Q: What is the target?

A: It is the crossover junction endodeoxyribonuclease RusA, an enzyme that cuts four-way DNA junctions. The binder is a nanobody. Every structure and binding outcome here is computed, and none is measured.

Q: Here are the starting sequences.

Target: MILELPYPPSVNTYWRANGKRRFISKEGVLFKTAVQAICFRDKVGSFGDARLSVNIYIHPRSRRIFDLDNCLKAILDALMSAGVYDDDSQIDMLSIARSTPKPGGSAVVTISEYGTKG

Nanobody: QVQLVESGGGLVQAGGSLRLSCAVSGRTLNIIAMGWFRQAPGKEREFVATIFVELGFRLYADSVKGRFTISRDTAKNMVFLQMNSLKIEDTALYYCAVLTGPVSFGSFGAEGSAYWGQGTQVTVSS

Folding the sequences together gives this model.
Amino acid sequence: MILELPYPPSVNTYWRANGKRRFISKEGVLFKTAVQAICFRDKVGSFGDARLSVNIYIHPRSRRIFDLDNCLKAILDALMSAGVYDDDSQIDMLSIARSTPKPGGSAVVTISEYGTKG
Amino acid sequence: QVQLVESGGGLVQAGGSLRLSCAVSGRTLNIIAMGWFRQAPGKEREFVATIFVELGFRLYADSVKGRFTISRDTAKNMVFLQMNSLKIEDTALYYCAVLTGPVSFGSFGAEGSAYWGQGTQVTVSS
Repeated sequence: MILELPYPPSVNTYWRANGKRRFISKEGVLFKTAVQAICFRDKVGSFGDARLSVNIYIHPRSRRIFDLDNCLKAILDALMSAGVYDDDSQIDMLSIARSTPKPGGSAVVTISEYGTKG
Repeated sequence: QVQLVESGGGLVQAGGSLRLSCAVSGRTLNIIAMGWFRQAPGKEREFVATIFVELGFRLYADSVKGRFTISRDTAKNMVFLQMNSLKIEDTALYYCAVLTGPVSFGSFGAEGSAYWGQGTQVTVSS
């Protein structure tokens, strides 16, 4: 399964703190809702509790250097919230790579069952 | 209290174009997405296009991708649907919709989370 997502907010933008509690930010809500909409359009089913392989290519907004792992939490949380899988602990294989810049940026996510063909 | 008024529907020949407009009035705090849905007689309401306001991300149904373009005028609080290369199967009642707050996209129309217009008819003839 391949999904093209909008550019994710960084982990520091995705979550907000209010005293002792963490809350999803406005930027995080927007991103989660966009991911849900993509899954709805593409009629994406659930992998349930299967073991998963997840591969992510980040198309940055520009050639400026950024930390790849800053994007990761928002993507994984949004996919879980959209019902693609039950828990990110199901991910046995995870890769993330920088790709060519695109206007506005994007993230291309490939998800498959880990070990079913292998 | 958000009110949506669609306009721009009508009768058009196949291959033609129409531009739908949706004016959004009232309290518009926390708008996440604005979009268009359509319903043909005897069919379920289906997704057409959405724009995620602060992201600028645009999402299209496969059936309209490359033919329809969603756009927004932030200053006037309007959303538009430019429909080119219209086909007979595009005939439907077209609804404007606005999402506020965090909601499941698949349940668009949940109380207090989404607002809908009355719809504007688009009829494509051969």

Where is the site?

A: It is mostly a helical surface running from Lys26 to Arg41 of RusA, flanked by Pro6 on a strand and Lys43 in a loop. The nanobody meets it with its three binding loops, CDR1 to CDR3, and some framework residues. Numbering is sequential along each chain, not by an antibody scheme. Each design alters the parent sequence, meaning the best nanobody so far.

Q: What happens with Leu59 to Ile, in CDR2?

A: The design is predicted to bind worse. Leu59 lies against the target's Ala37, Ile38 and Arg41, whereas the isoleucine version cannot be placed reliably. Branching nearer the backbone may fit poorly among these neighbours.

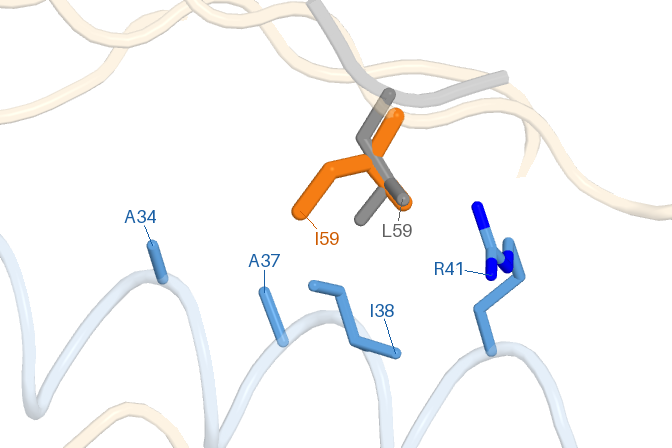
Leu59 to Ile near the target's Ala37, Ile38 and Arg41, with the old side chain gray, the new one orange and target residues blue. Dashes in these pictures mark polar contacts in a single prediction; the text counts only contacts that most of the models share.

Q: And Gly56 to Asp with Phe57 to Asn, both in CDR2?

A: A weaker binder is expected. Gly56 has no lasting contact, but Phe57 covers the target's Pro6, Ala34 and Ile38, and the variant's position becomes uncertain. Losing that nonpolar cover is a plausible cause, though either substitution could be responsible.

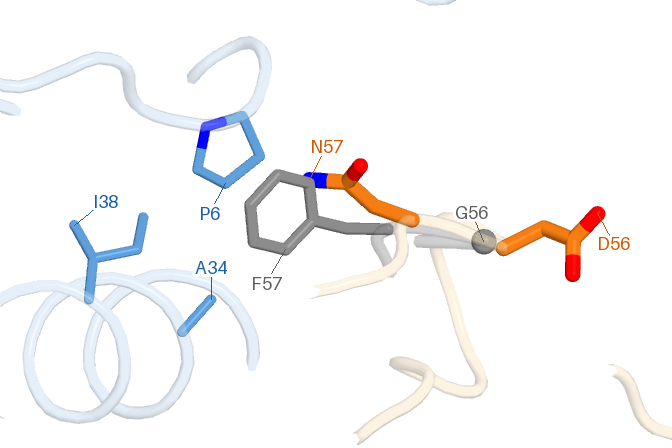
Gly56 to Asp and Phe57 to Asn, overlaid on the parent's pose by RusA's Pro6, Ala34 and Ile38.

Q: What about Phe52 to Trp, also in CDR2?

A: Predicted binding is about the same, so Phe52 stays. Tryptophan keeps the contacts with RusA's Thr33, Ala34 and Ala37, reaches Leu30 and hydrogen-bonds to Thr33. The larger ring apparently fits without adding a net benefit.

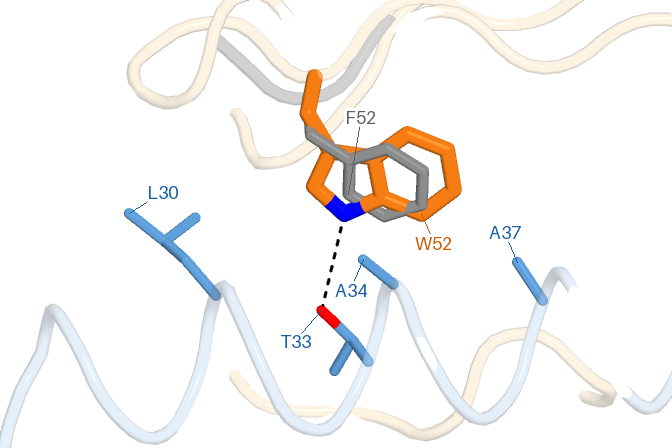
Phe52 to Trp beside the target's Leu30, Thr33, Ala34 and Ala37.

Q: How does Phe57 to Leu with Leu59 to Ile fare?

A: This design is predicted to bind far better and becomes the parent sequence. Leu57 keeps the target's Ala34 and Ile38 but leaves Pro6, while Ile59 keeps Ala37 and Arg41 but leaves Ile38. Elsewhere, the nanobody's Asn30 meets RusA's Lys26, its Phe47 meets Phe40, and its Asp62 forms a salt bridge with Lys43.

Since Ile59 alone is unfavorable, its effect seems to depend on its neighbour, and the pair may let the whole nanobody settle differently. Leu57 is not tested alone.

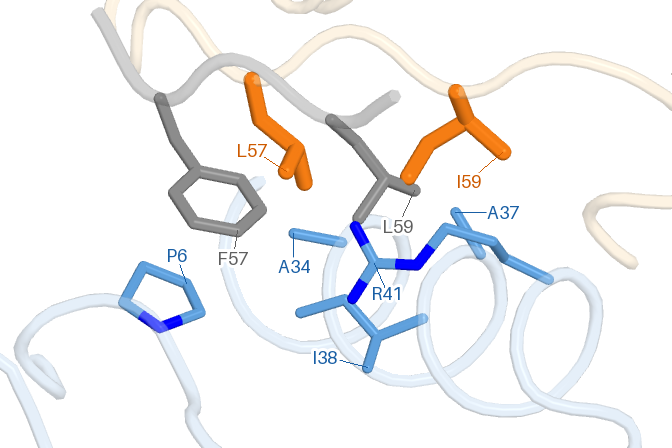
Phe57 to Leu and Leu59 to Ile with the target's Pro6, Ala34, Ala37, Ile38 and Arg41.

Q: What does Ser104 to Gln do in CDR3?

A: It is expected to make a weaker binder. Serine only grazes the target's Gln36, while glutamine hydrogen-bonds to it. That added bond does not explain the decline.

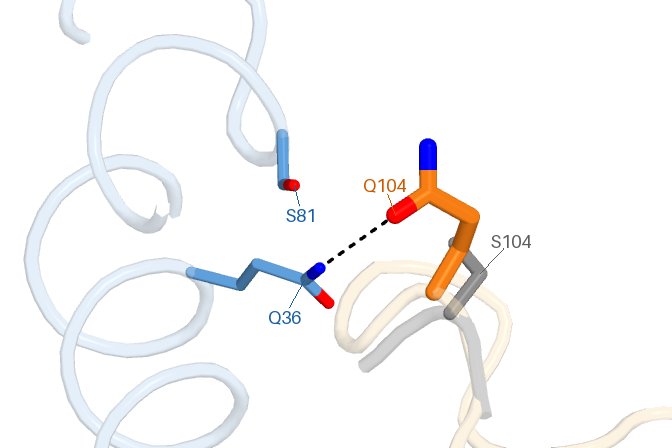
Ser104 to Gln near the target's Gln36 and Ser81.

Q: And Leu55 to Phe, in CDR2?

A: The nanobody is predicted to bind better, and Phe55 joins the parent sequence. Leucine touches RusA's Pro6 and Leu30, and the ring extends to Phe31 and Ala34 too. Broader coverage of this hydrophobic patch seems to outweigh the loss of a salt bridge between the nanobody's Glu54 and the target's Lys26.

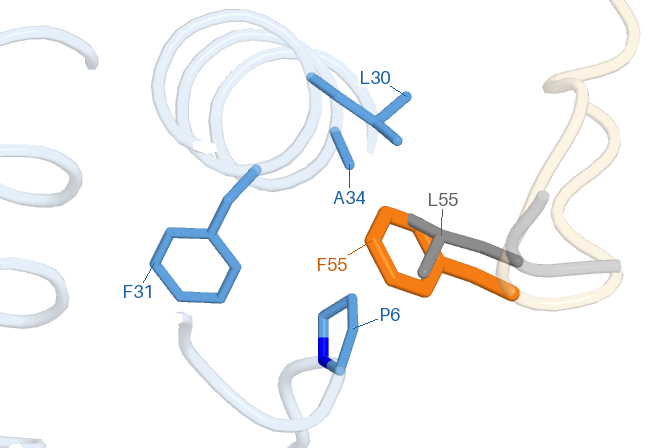
Leu55 to Phe among the target's Pro6, Leu30, Phe31 and Ala34.

Q: What about Ile32 to Met, in CDR1, together with Leu57 to Ile?

A: A far weaker binder is expected. In the parent sequence, Ile32 rests on the target's Val29, Leu30 and Thr33, and Leu57 on Ala34 and Ile38. The variant has no dependable placement. Both substitutions stay hydrophobic, which points to shape, but their effects cannot be separated.

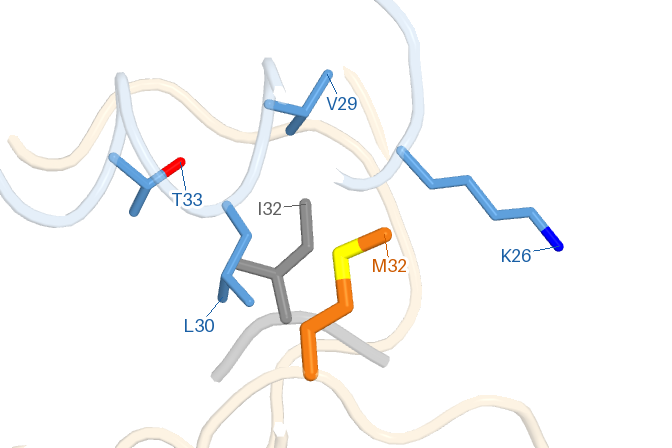
Ile32 to Met by the target's Lys26, Val29, Leu30 and Thr33.

Q: Does Ser104 to Asp change anything?

A: The design is predicted to bind about as well, and serine is kept. Aspartate likewise only brushes RusA's Gln36. The backbone hydrogen bond from the nanobody's Phe105 to Gln36 disappears, without evident cost here.

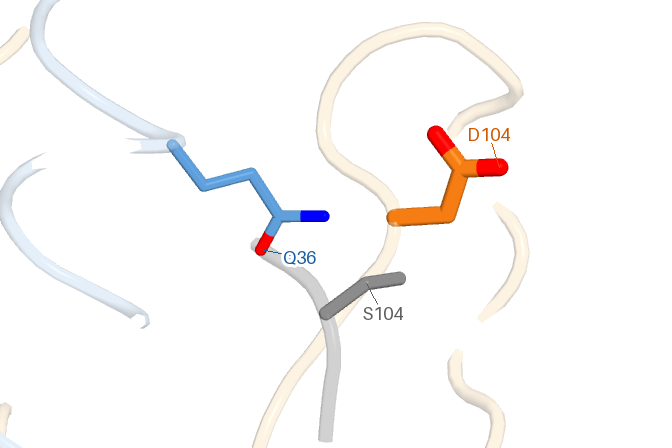
Ser104 to Asp near the target's Gln36, with the parent overlaid on the new pose.

Q: How about Asn30 to Ser, in CDR1, with Leu57 to Ile?

A: Together they are predicted to bind far worse. The shorter Ser30 nearly loses the target's Lys26, and Ile57 gives up Ala34 and Ile38, touching only Pro6. Both designs containing Ile57 fare badly, which casts suspicion on it, although each carries another substitution.

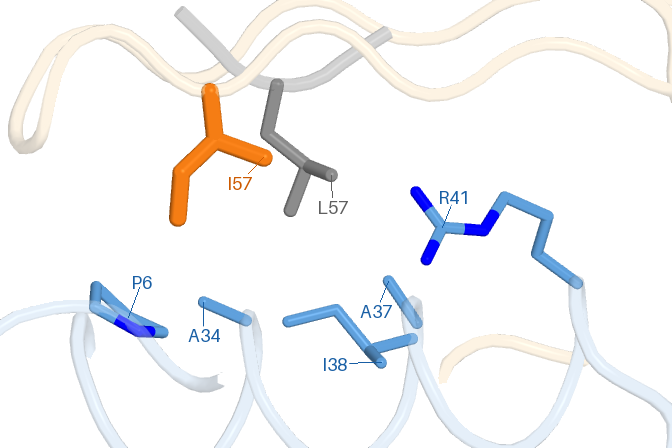
Leu57 to Ile with the target's Pro6, Ala34, Ile38 and nearby residues.

Q: What comes of Phe105 to Leu, in CDR3?

A: The result is expected to be a much weaker binder. Leucine still meets RusA's Ala37 and Phe40, but loses both the packing against Gln36 and the backbone hydrogen bond to it. Because the Asp104 design loses that bond harmlessly, the missing ring is the likelier cause.

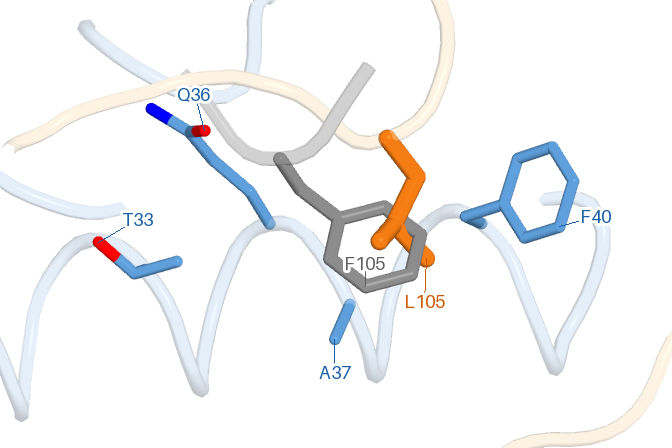
Phe105 to Leu beside the target's Gln36, Ala37 and Phe40.

Q: And Ile59 to Tyr?

A: Predicted binding is far worse. Isoleucine nestles against the target's Ala37 and Arg41, while the tyrosine version finds no well-defined position. The ring may be too bulky for this spot.

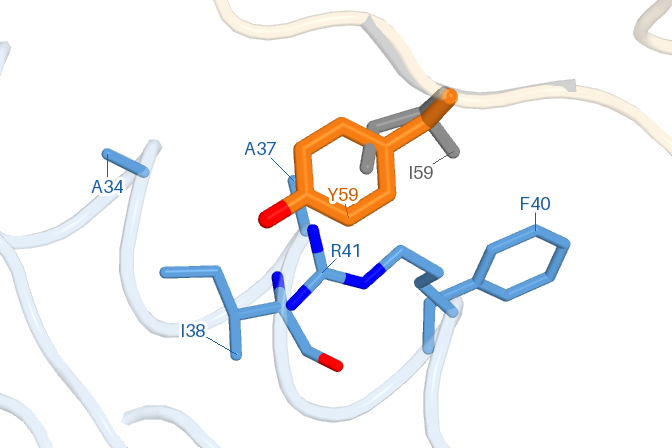
Ile59 to Tyr, overlaid on the parent's pose near RusA's Ala37 and Arg41.

Q: What about Glu54 to Leu, in CDR2?

A: It is predicted to bind much worse. Glu54 leans on the target's Leu30, which might seem to suit leucine, yet the complex becomes uncertain. The contacts do not explain this, since the parent sequence already lacks the salt bridge to RusA's Lys26.

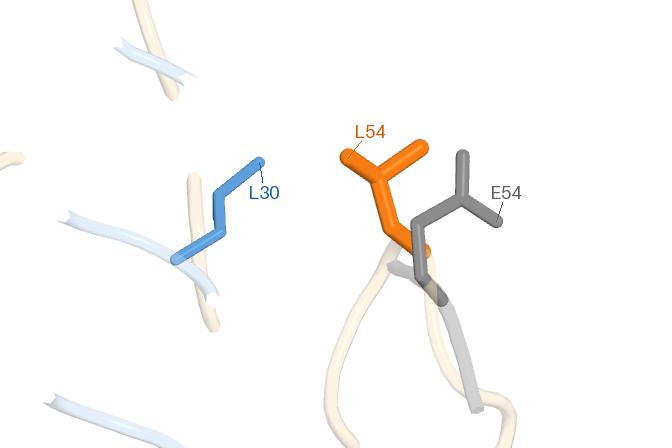
Glu54 to Leu next to the target's Leu30.

Q: How does Phe52 to Glu with Ser104 to Arg turn out?

A: The pair is expected to give a far weaker binder. Phe52's contacts with RusA's Thr33, Ala34 and Ala37, and Ser104's light touch on Gln36, give way to an unreliable placement. Burying a charge against alanines is probably costly, though Arg104 may contribute.

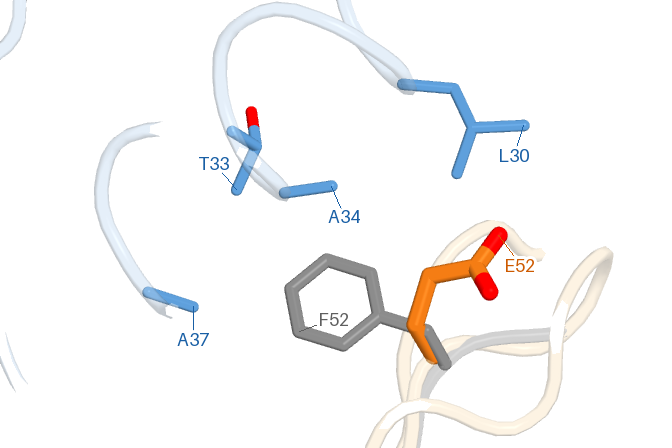
Phe52 to Glu, overlaid on the parent's pose by RusA's Thr33, Ala34 and Ala37.

Q: And Ile59 to Trp?

A: This nanobody is predicted to bind far worse. Isoleucine's fit against the target's Ala37 and Arg41 is replaced by no clear binding arrangement. As with tyrosine, there seems to be too little room for a large ring.

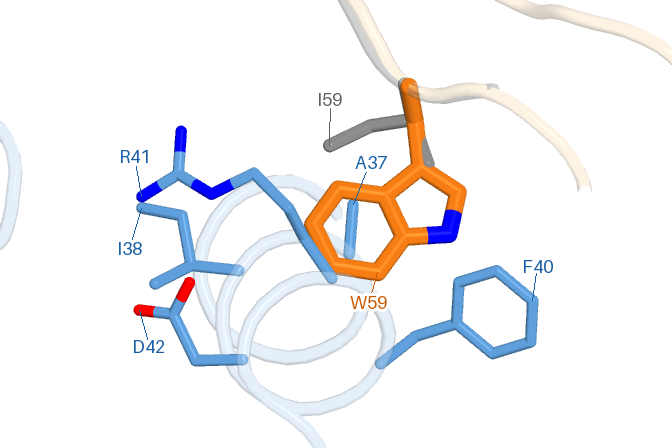
Ile59 to Trp, overlaid on the parent's pose near RusA's Ala37, Phe40 and Arg41.

Q: What does Phe55 to Ile do?

A: A weaker binder is expected. Of the target's Pro6, Leu30, Phe31 and Ala34, isoleucine reaches only Pro6. Like leucine, it appears too small to span the patch.

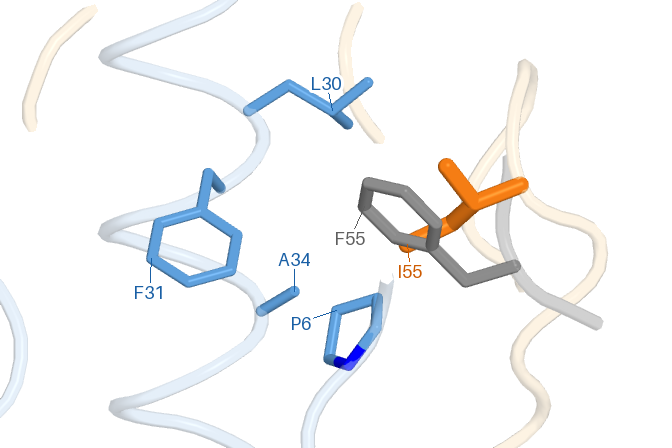
Phe55 to Ile among the target's Pro6, Leu30, Phe31 and Ala34.

Q: What about Gly101 to Leu, in CDR3?

A: The design is predicted to bind worse. Glycine skims RusA's Val29, whereas leucine presses against Val29 and Lys26, and the nanobody's Leu29 gains a backbone hydrogen bond to Lys26. However, the nanobody's Ile32 loses Val29, so the new side chain may displace a useful contact.

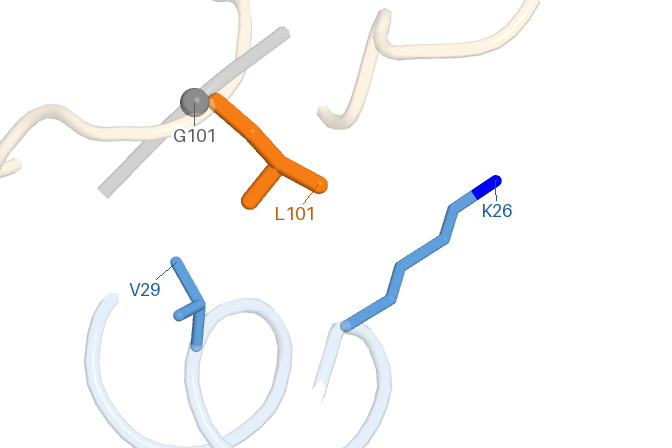
Gly101 to Leu near the target's Lys26 and Val29.

Q: And Phe52 to Gln?

A: It is expected to be a far weaker binder. With the ring gone from the target's Thr33, Ala34 and Ala37, the nanobody has no convincing position. Tryptophan is tolerated here and glutamine is not, suggesting a need for a broad, largely nonpolar face.

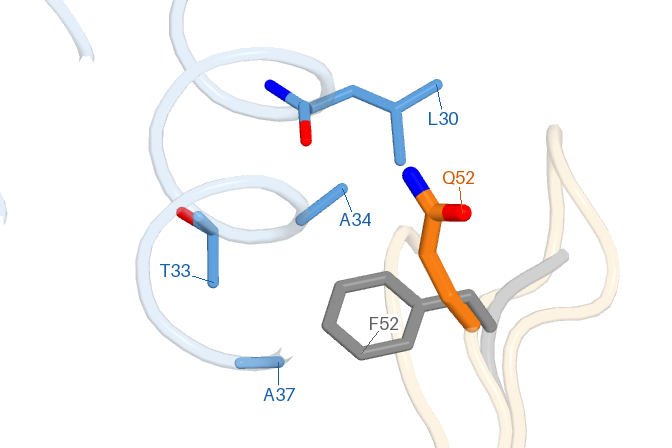
Phe52 to Gln, overlaid on the parent's pose by RusA's Thr33, Ala34 and Ala37.

Q: What happens with Gly106 to Pro, in CDR3?

A: The design is predicted to bind better, and Pro106 is carried forward. Glycine makes no consistent contact, while proline sits against the target's Phe40, and the nanobody's Val103 gains a backbone hydrogen bond to Gln36. Proline may also stiffen the loop in a suitable shape.

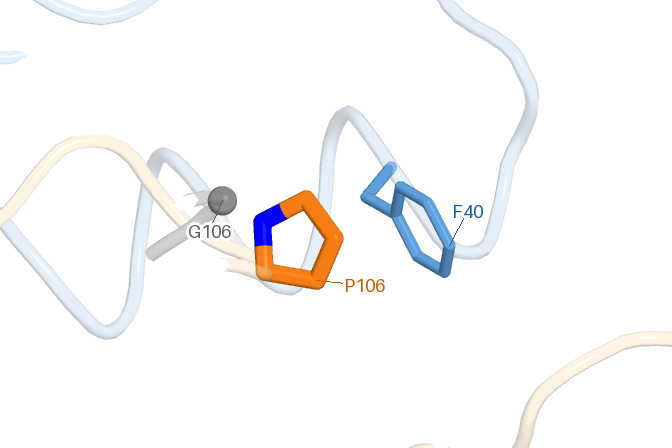
Gly106 to Pro beside the target's Phe40.

Q: Which design is best overall?

A: The one combining Leu55 to Phe, Phe57 to Leu, Leu59 to Ile and Gly106 to Pro. It is predicted to bind far better than the starting nanobody, with a confidently modelled interface.

Final sequence: QVQLVESGGGLVQAGGSLRLSCAVSGRTLNIIAMGWFRQAPGKEREFVATIFVEFGLRIYADSVKGRFTISRDTAKNMVFLQMNSLKIEDTALYYCAVLTGPVSFPSFGAEGSAYWGQGTQVTVSS

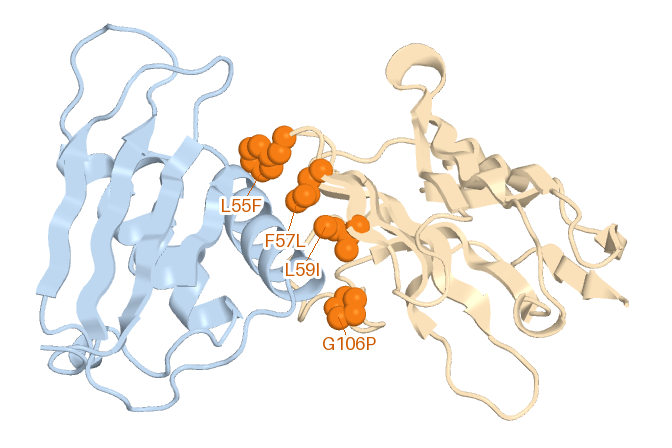
The whole final complex, with the target pale blue, the nanobody pale orange and the substituted side chains as orange spheres.

Q: What does this target want from a binder?

A: The predictions favor closely fitted hydrophobic side chains along RusA's helical face. In CDR2, that means an aromatic ring at 52 over the target's Thr33, Ala34 and Ala37, and phenylalanine at 55 over Pro6, Leu30 and Ala34. Leu57 and Ile59 are favored as a pair, covering the target's Ala34, Ala37, Ile38 and Arg41. In CDR3, Phe105 and Pro106 gather around RusA's Phe40, while the loop's backbone hydrogen-bonds to Gln36. The nanobody's Ile32 covers the target's Val29 and Leu30, and its Asp62 pairs with Lys43.

The predictions disfavor polar side chains at nanobody position 52, large rings at 59, smaller aliphatic residues at 55 or 105, and leucine at 54 or 101. Isoleucine at 57 is suspect. Added hydrogen bonds from positions 52 and 104 bring no predicted gain, so shape appears to matter more than extra polar contacts.